Mutating a nanobody against SecB

The surface this nanobody covers is a patch of beta strands and an adjoining loop on Preprotein translocase subunit SecB from Pseudomonadaceae. It mixes hydrophobic side chains with polar and charged ones.

Target sequence: MTNHPIQLLNVLVDELNITVHDRVNFAGADYPKTFDYSVGRTEFDEASKIIAVKVIVSIKPEDPERIDRPFSMTVAVAAQFVVDTEVFPMDKLEQWANHNAPIVILPYVREQAYSLSVRAGFDPIILPLVEVPTIKIQKP

Starting nanobody: QVQLVESGGGLVQPRGSLRLSCAASGFIIGIGSISWYRQAPGKEREMVSTIVFKLNTTNYSDSVKGRFTISRDNAKNTVYLHMNSLKPEDTAVYYCNANYGLLKPWGQGTQVTVSS

Predicted structure:
């Protein structure tokens, strides 16, 4: 068994936020549990051989002027990957960062969303498995 | 809040030595990497040396191999560039740059001048 030419170097939590709006009036009530997903990444750094990818998941009010759910939540996790440029086909790196890196990161995000919701006193949030997300290019 | 501050530049004679410091604040070194770059007047910025913390790997450009050494002091949250056998061609503003998550902060630079 051989290691993948791209290895996970660091996992960094950039944001763990949950804000309780109302524990009482939403007890047992049906409310929207939609999630926004966002992915960002750096350009590949030739000096360090590092590329970084960030996954952000949030629950936000659909109307910012109305509180239509018991809480709001944001989880942002960044990972740094080191690339063995002598083994990995570098013309595939952007595709790998767009499609595979988020899959590597999502379990960390999923666990945090579960933990935050439970600790705030709600039924656990279990983030769904997702198809390949749309990749946005973000400034570092 | 996240900052890198270089220091230790100055005027030095050929074949002399100098130690540059890259002090980090707002984050702890040991995650990602720190690189030294330099830019001479009228030239593009070029990589000099890199340390990748968790891999404990160091890299050097061909122009400085054998003469420069990159190191770290975790207690002082600082990365050093020890420059030996300095040449007039090493005259430049030296910058440090970090890779910390998706943040890639730059320092302001410190001038190194090697007199002829």
């Amino acid at each position: 068994m051989t290691n993948h030419p791209i290895q996970l170097l660091n996992v960094l939590v950039d944001e763990l936020n949950i804000t309780v709006h109302d524990r009482v009036n939403f007890a047992g009530a049906d409310y929207p549990k939609t999630f926004d997903y966002s992915v960002g990444r750096t350009e590949f750094d030739e000096a360090s051989k590092i590329i970084a990818v960030k996954v952000i998941v949030s629950i936000k009010p659909e109307d910012p002027e109305r509180i239509d759910r018991p809480f709001s939540m944001t989880v942002a996790v960044a990972a740094q990957f080191v690339v063995d440029t002598e083994v990995f086909p570098m013309d595939k790196l952007e595709q790998w960062a767009n499609h595979n890196a988020p899959i590597v990161i999502l379990p960390y995000v999923r666990e945090q969303a579960y933990s935050l919701s439970v600790r705030a006193g709600f039924d656990p949030i279990i983030l769904p498995l997702v198809e390949v997300p749309t990749i946005k290019i973000q400034k570092p | 809040q996240v900052q890198l501050v270089e220091s230790g530049g100055g005027l030095v004679q050929p074949r002399g030595s100098l130690r540059l410091s890259c002090a980090a604040s707002g984050f702890i070194i040991g995650i990602g990497s720190i690189s030294w770059y330099r830019q001479a007047p009228g030239k593009e910025r070029e990589m000099v040396s890199t340390i990748v913390f968790k891999l404990n790997t160091t890299n050097y450009s061909d122009s400085v191999k054998g003469r420069f050494t990159i190191s770290r002091d975790n207690a002082k949250n600082t990365v050093y560039l020890h420059m030996n056998s300095l040449k007039p061609e090493d005259t430049a503003v030296y910058y440090c740059n970090a890779n910390y998550g998706l943040l890639k902060p730059w320092g302001q630079g410190t001038q190194v001048t090697v007199s002829s």

All structures and outcomes here come from computation, not experiment. Residues are numbered sequentially along each chain, without an antibody numbering scheme. Each round mutates the best design so far and is compared with it.

1. Q: Binder Asn59 in CDR2 grazes target Ala47, and Leu102 in CDR3 rests on target Arg41, Thr42, Ala52, Val53 and Lys54. Do N59T and L102F together make the predicted binding less effective? A: No, more effective, and both are kept. Thr59 still only grazes Ala47, while Phe102 also reaches target Gly40 and Ala78. Fuller coverage of the strands may explain the gain, though neither mutation is tested alone.

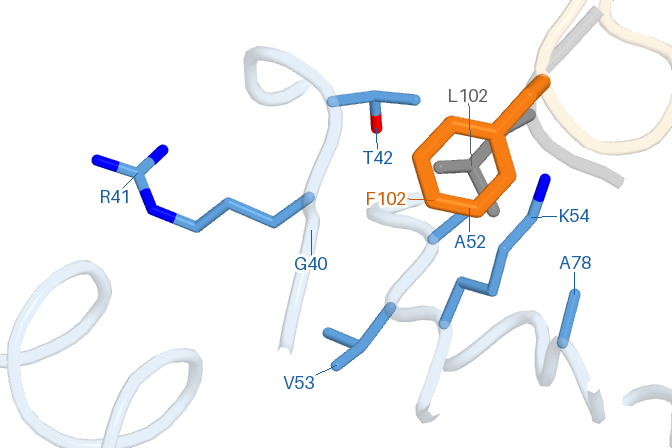
L102F beside target Gly40 to Thr42, Ala52 to Lys54 and Ala78, with the old side chain gray, the new one orange and target residues blue. Only one of the repeated predictions is pictured each time, with dashes for its possible hydrogen bonds; the text goes by what most predictions agree on, which may be fewer bonds.

2. Q: Binder Ser35 in CDR1 brushes target Ala47, and Phe102 covers the strand patch just described. Are S35A and F102W predicted to harm or help the complex? A: Harm it, so both are dropped. Ala35 still brushes Ala47, but Trp102 loses target Ala78, and hydrogen bonds to target Gln80 rearrange. The larger ring may fit poorly, although S35A could contribute.

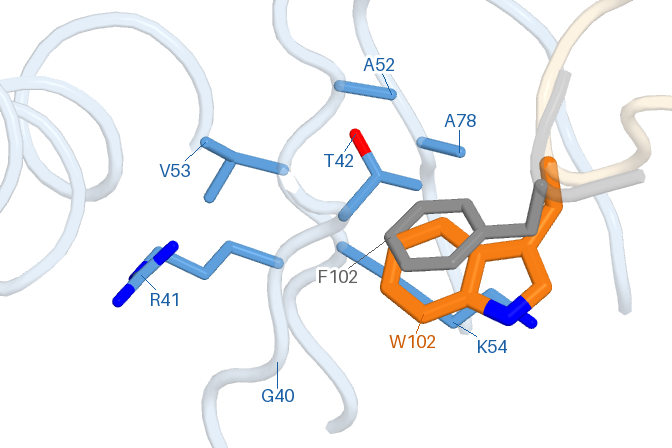
F102W with target Thr42, Ala52, Lys54 and Ala78.

3. Q: The backbone of binder Gly32 in CDR1 hydrogen-bonds to target Gln80. Predicted gain, loss or no change from G32T? A: A large loss. Thr32 contacts target Leu9 and Asn10 and bonds to Gln80, but binder Ile31 leaves target Leu12. A side chain here probably displaces the loop.

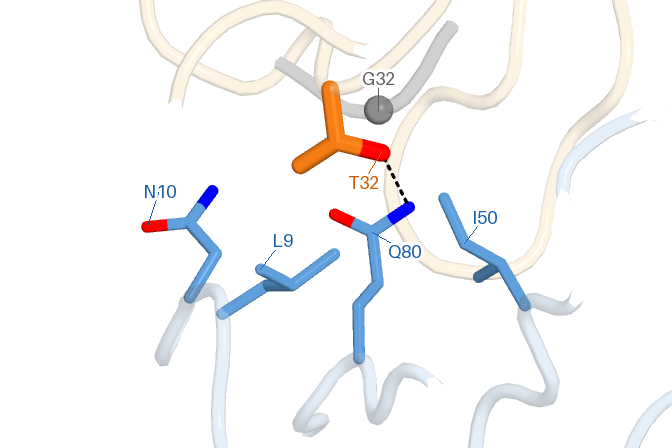
G32T with target Leu9, Asn10, Ile50 and Gln80.

4. Q: Binder Ser33 in CDR1 lies lightly against target Asp45, Ser48 and Ile50, while Asn99 in CDR3 hydrogen-bonds to Asp45 and Ser48. Would you expect S33Q with N99Y to be a gain or a loss for binding? A: Seemingly a large loss. The prediction cannot place the binder reliably, so there are no new contacts to read. Either larger side chain could be crowding the target loop.

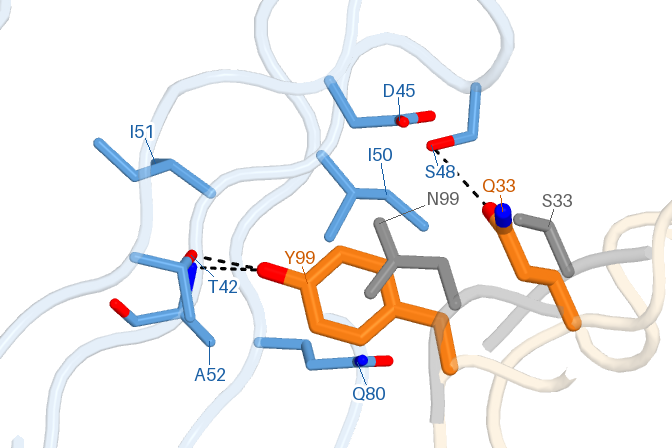
N99Y and S33Q near target Asp45, Ser48 and Ile50.

5. Q: Binder Ser33 has only those light contacts with target Asp45, Ser48 and Ile50. Is the S33P variant predicted to be the better binder? A: No, far worse, with no dependable bound arrangement. Proline restricts the backbone and removes its amide hydrogen, which may distort CDR1.

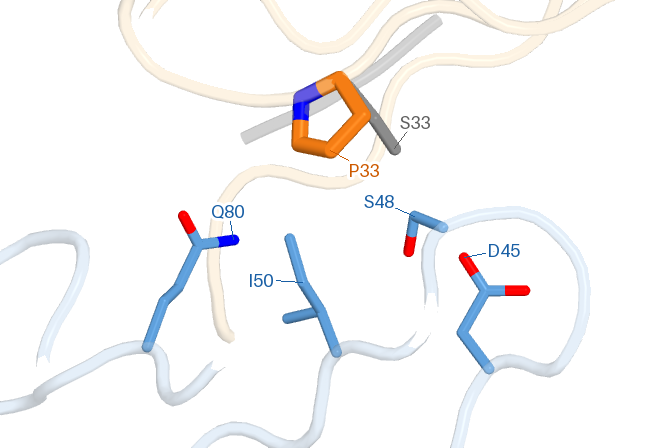
S33P near target Asp45, Ser48, Ile50 and Gln80.

6. Q: Binder Gly32 meets target Gln80 through its backbone. Does G32Q make the modelled binding less effective? A: Yes, much less, and the binder's position becomes uncertain. Glutamine is flexible and can form hydrogen bonds, but there seems to be no room for it.

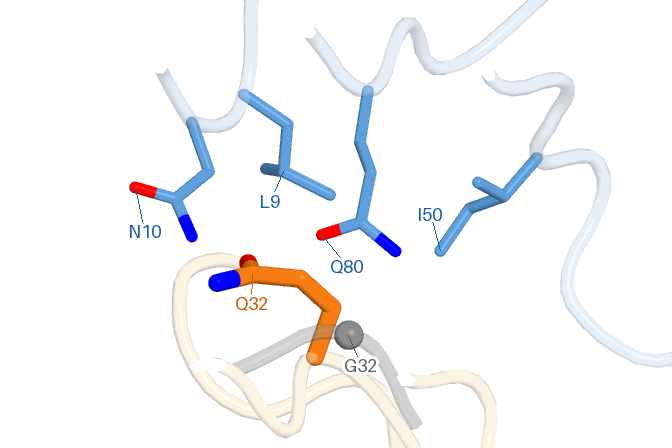
G32Q near target Leu9, Asn10, Ile50 and Gln80.

7. Q: Binder Asn99 hydrogen-bonds to target Asp45 and Ser48. Is N99F predicted to be harmful or helpful? A: Helpful, and it is kept. Phe99 lies against target Thr42, Asp45, Ile50 and Ala52. The backbones of binder Phe99 and Gly101 bond to target Gln80, while Gly32 loses that bond. Binder Tyr100 reaches target Leu12, and Lys104 forms a salt bridge with target Asp45. Covering nonpolar surface and reseating CDR3 apparently outweigh the lost bonds. Bulk at 99 alone therefore cannot explain round 4.

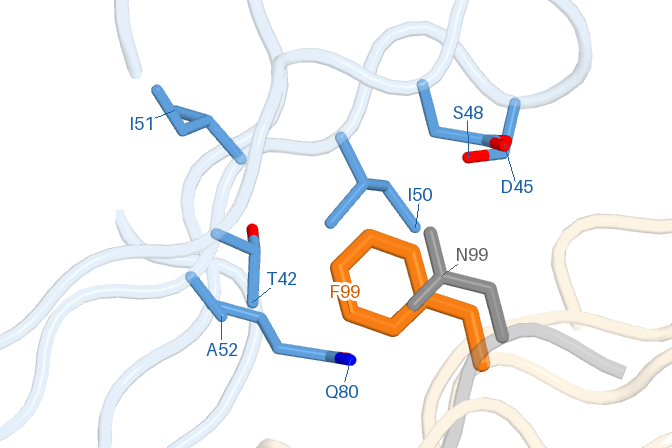
N99F with target Thr42, Asp45, Ser48, Ile50, Ala52 and Gln80.

8. Q: Binder Ser33 skims target Ser48 and Ile50, and Gly101 in CDR3 bonds to target Gln80 through its backbone. Predicted gain, loss or no change from S33V with G101L? A: A large loss. Val33 presses on Ser48, and Leu101 on target Leu12 and Gln80. The backbone bond at 101 disappears, and binder Ile31 stops packing against target Asn10 and Leu12. Either added bulk could be shifting the loops.

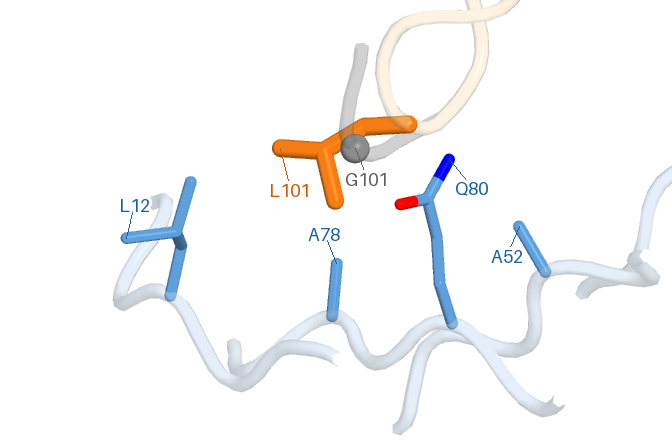
G101L with target Leu12, Ala52, Ala78 and Gln80.

9. Q: Binder Ile31 in CDR1 rests on target Asn10 and Leu12. In your view, is I31L a gain or a loss for predicted binding? A: Seemingly a wash, so Ile31 stays. Leucine touches the same residues, suggesting that the branching of this hydrophobic side chain matters little.

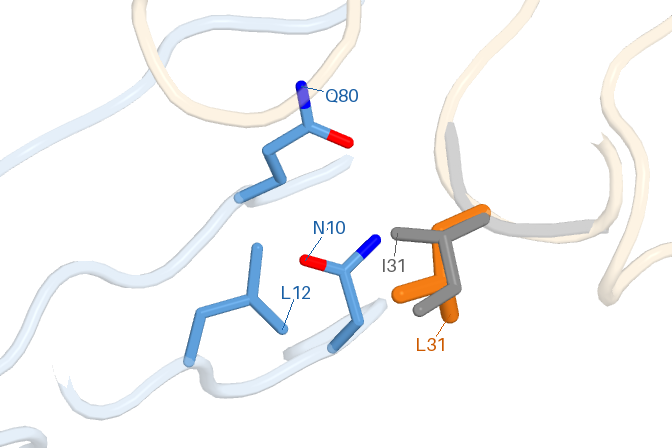
I31L with target Asn10, Leu12 and Gln80.

10. Q: Binder Phe102 spans target Gly40 to Thr42, Ala52 to Lys54, and Ala78. Is the F102G variant predicted to be the better binder? A: No, worse. Glycine makes only faint contact with Thr42 and Ala52, probably leaving the patch uncovered.

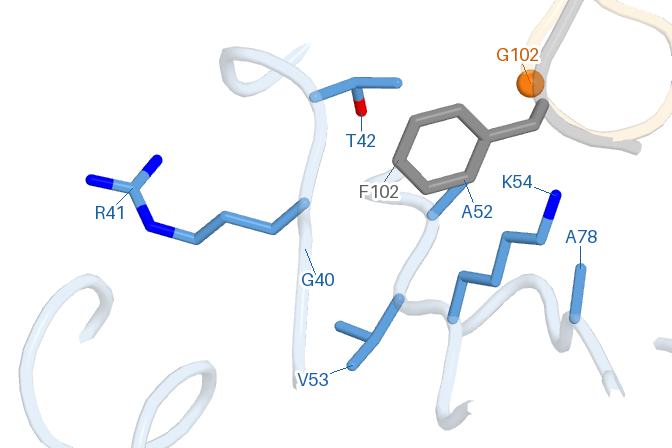
F102G with target Thr42, Ala52, Lys54 and Ala78.

11. Q: Binder Gly32 now only brushes target Asn10, Ile50 and Gln80. Does G32S make the predicted binding less effective? A: Yes, much less. Ser32 hydrogen-bonds to Gln80, but binder Phe99 loses its backbone bond there, and Ile31 comes away from target Asn10 and Leu12. Even a small side chain seems to disturb its neighbours.

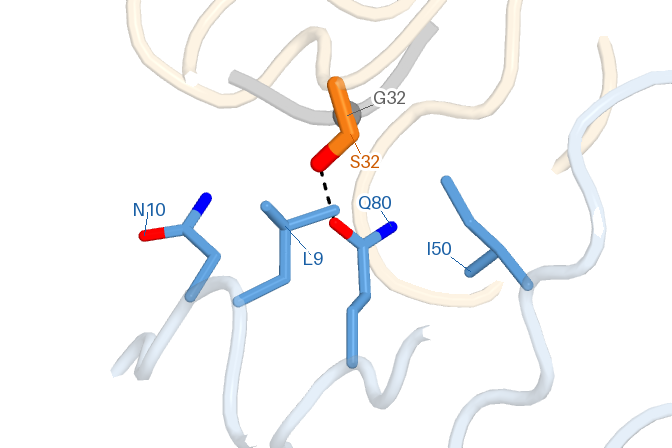
G32S with target Leu9, Asn10, Ile50 and Gln80.

12. Q: Binder Gly32 sits lightly by target Asn10, Ile50 and Gln80, while Leu55 in CDR2 packs against target Leu9 and Val82. Are G32D and L55Y predicted to harm or help the complex? A: Harm it greatly, and no trustworthy binding geometry emerges. The other Gly32 mutations make aspartate a plausible cause, but the effect of Tyr55 remains unknown.

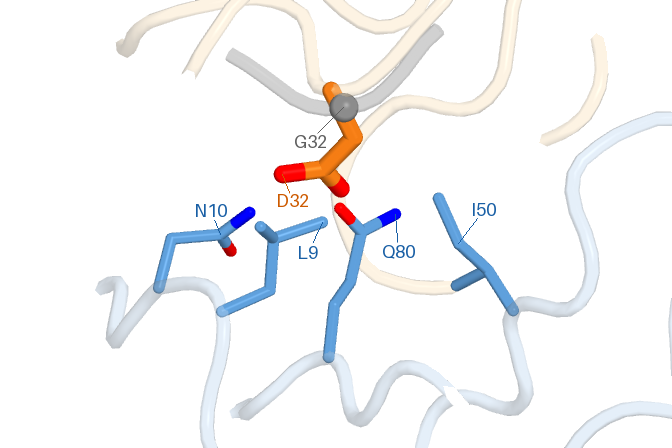
G32D laid onto the earlier design's pose, near target Leu9, Asn10, Ile50 and Gln80.

13. Q: Binder Phe102 covers the target strands from Gly40 across to Ala78. Predicted gain, loss or no change from F102M? A: A gain, and it is kept. Met102 holds all the ring's partners except Gly40. Binder Gly32 regains its backbone bond to target Gln80, and Lys104 packs against target Asp45. A flexible hydrophobic chain may fill the patch while letting the other contacts settle.

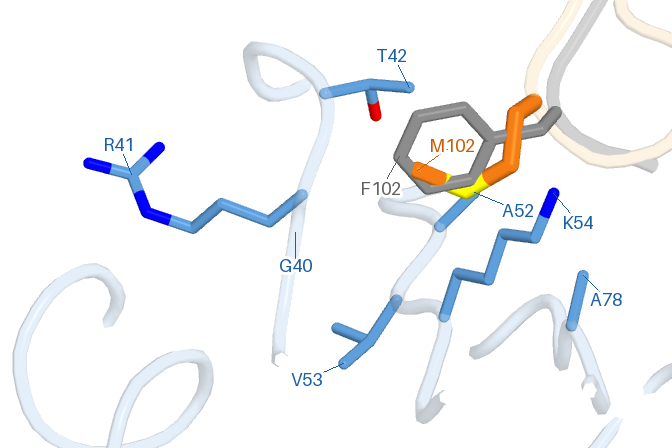
F102M with target Arg41, Thr42, Ala52, Val53, Lys54 and Ala78.

14. Q: Binder Met102 lies on target Arg41, Thr42, Ala52, Val53, Lys54 and Ala78. Would you expect M102Q to be a gain or a loss for binding? A: Seemingly a loss. Gln102 bonds to the backbone of Ala52 but gives up Arg41, Val53 and Ala78, and binder Gly32 loses its bond to target Gln80. The side chains are similar in length, so polarity is the likely problem.

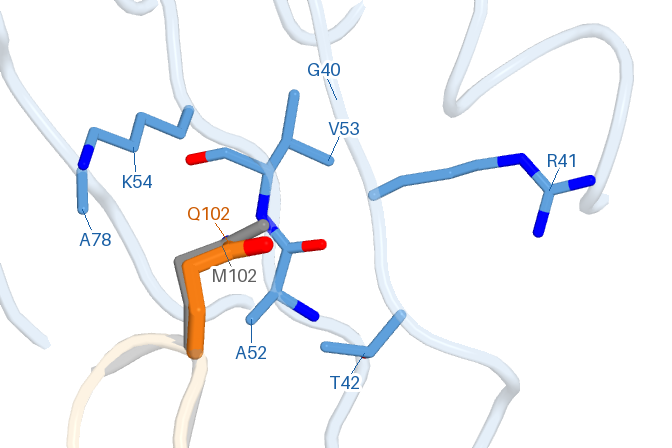
M102Q with target Arg41, Thr42, Ala52, Val53, Lys54 and Ala78.

15. Q: Binder Ile31 packs against target Asn10 and Leu12. Is the I31V variant predicted to be the better binder? A: No, comparable, so Ile31 stays. Valine keeps both contacts, although binder Gly32 loses its bond to target Gln80. A slightly smaller hydrophobic residue appears sufficient.

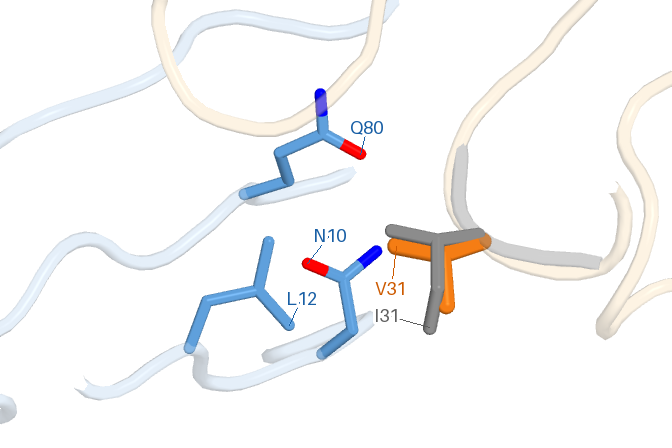
I31V with target Asn10, Leu12 and Gln80.

16. Q: Binder Thr50 in CDR2 sits against target Ala47 and Ser48. Does T50W make the modelled binding less effective? A: Yes, much less. Trp50 packs against Ala47 and bonds to its backbone, but Ser48 is lost, as is the bond from binder Gly32 to target Gln80. The large ring probably holds the target loop away.

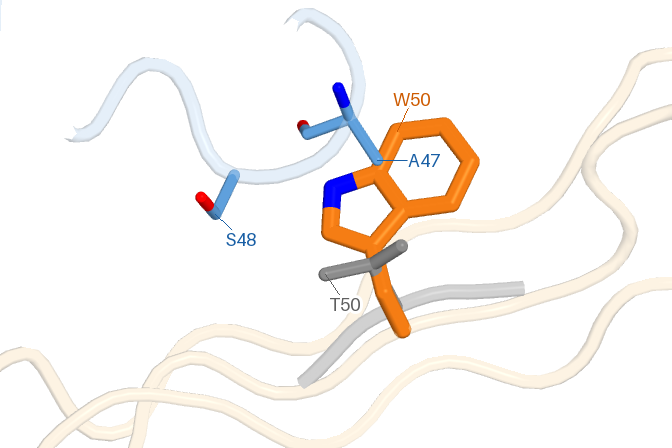
T50W with target Ala47 and Ser48.

The best design overall is the one from round 13, carrying N59T, N99F and L102M relative to the start. It is predicted to bind far better than the starting nanobody, and its interface is modelled with confidence.

Final nanobody: QVQLVESGGGLVQPRGSLRLSCAASGFIIGIGSISWYRQAPGKEREMVSTIVFKLNTTTYSDSVKGRFTISRDNAKNTVYLHMNSLKPEDTAVYYCNAFYGMLKPWGQGTQVTVSS

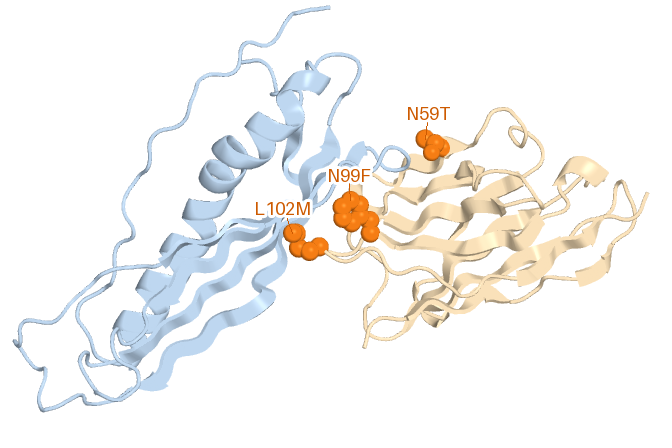
The final complex, with the target pale blue, the binder pale orange and side chains that differ from the start as orange spheres.

Against this target, the predictions favor hydrophobic coverage from CDR3. Binder position 99 suits phenylalanine, over target Thr42, Ile50 and Ala52. Position 102 does best with methionine and next with phenylalanine, reaching target Val53 and Ala78, while glycine and glutamine do worse. Position 31 accepts isoleucine, leucine or valine against target Asn10 and Leu12. Binder Leu55 on target Leu9 and Val82, Tyr100 on Leu12, and Lys104 paired with Asp45 support the modelled interface, though none is tested alone.

The predictions also favor a close backbone approach to target Gln80, with glycine at binder position 32 and, less certainly, at 101. They favor keeping small residues at 33 and 50, avoiding proline at the first and tryptophan at the second. Above all, they disfavor any tested side chain at 32, even one that makes a hydrogen bond of its own.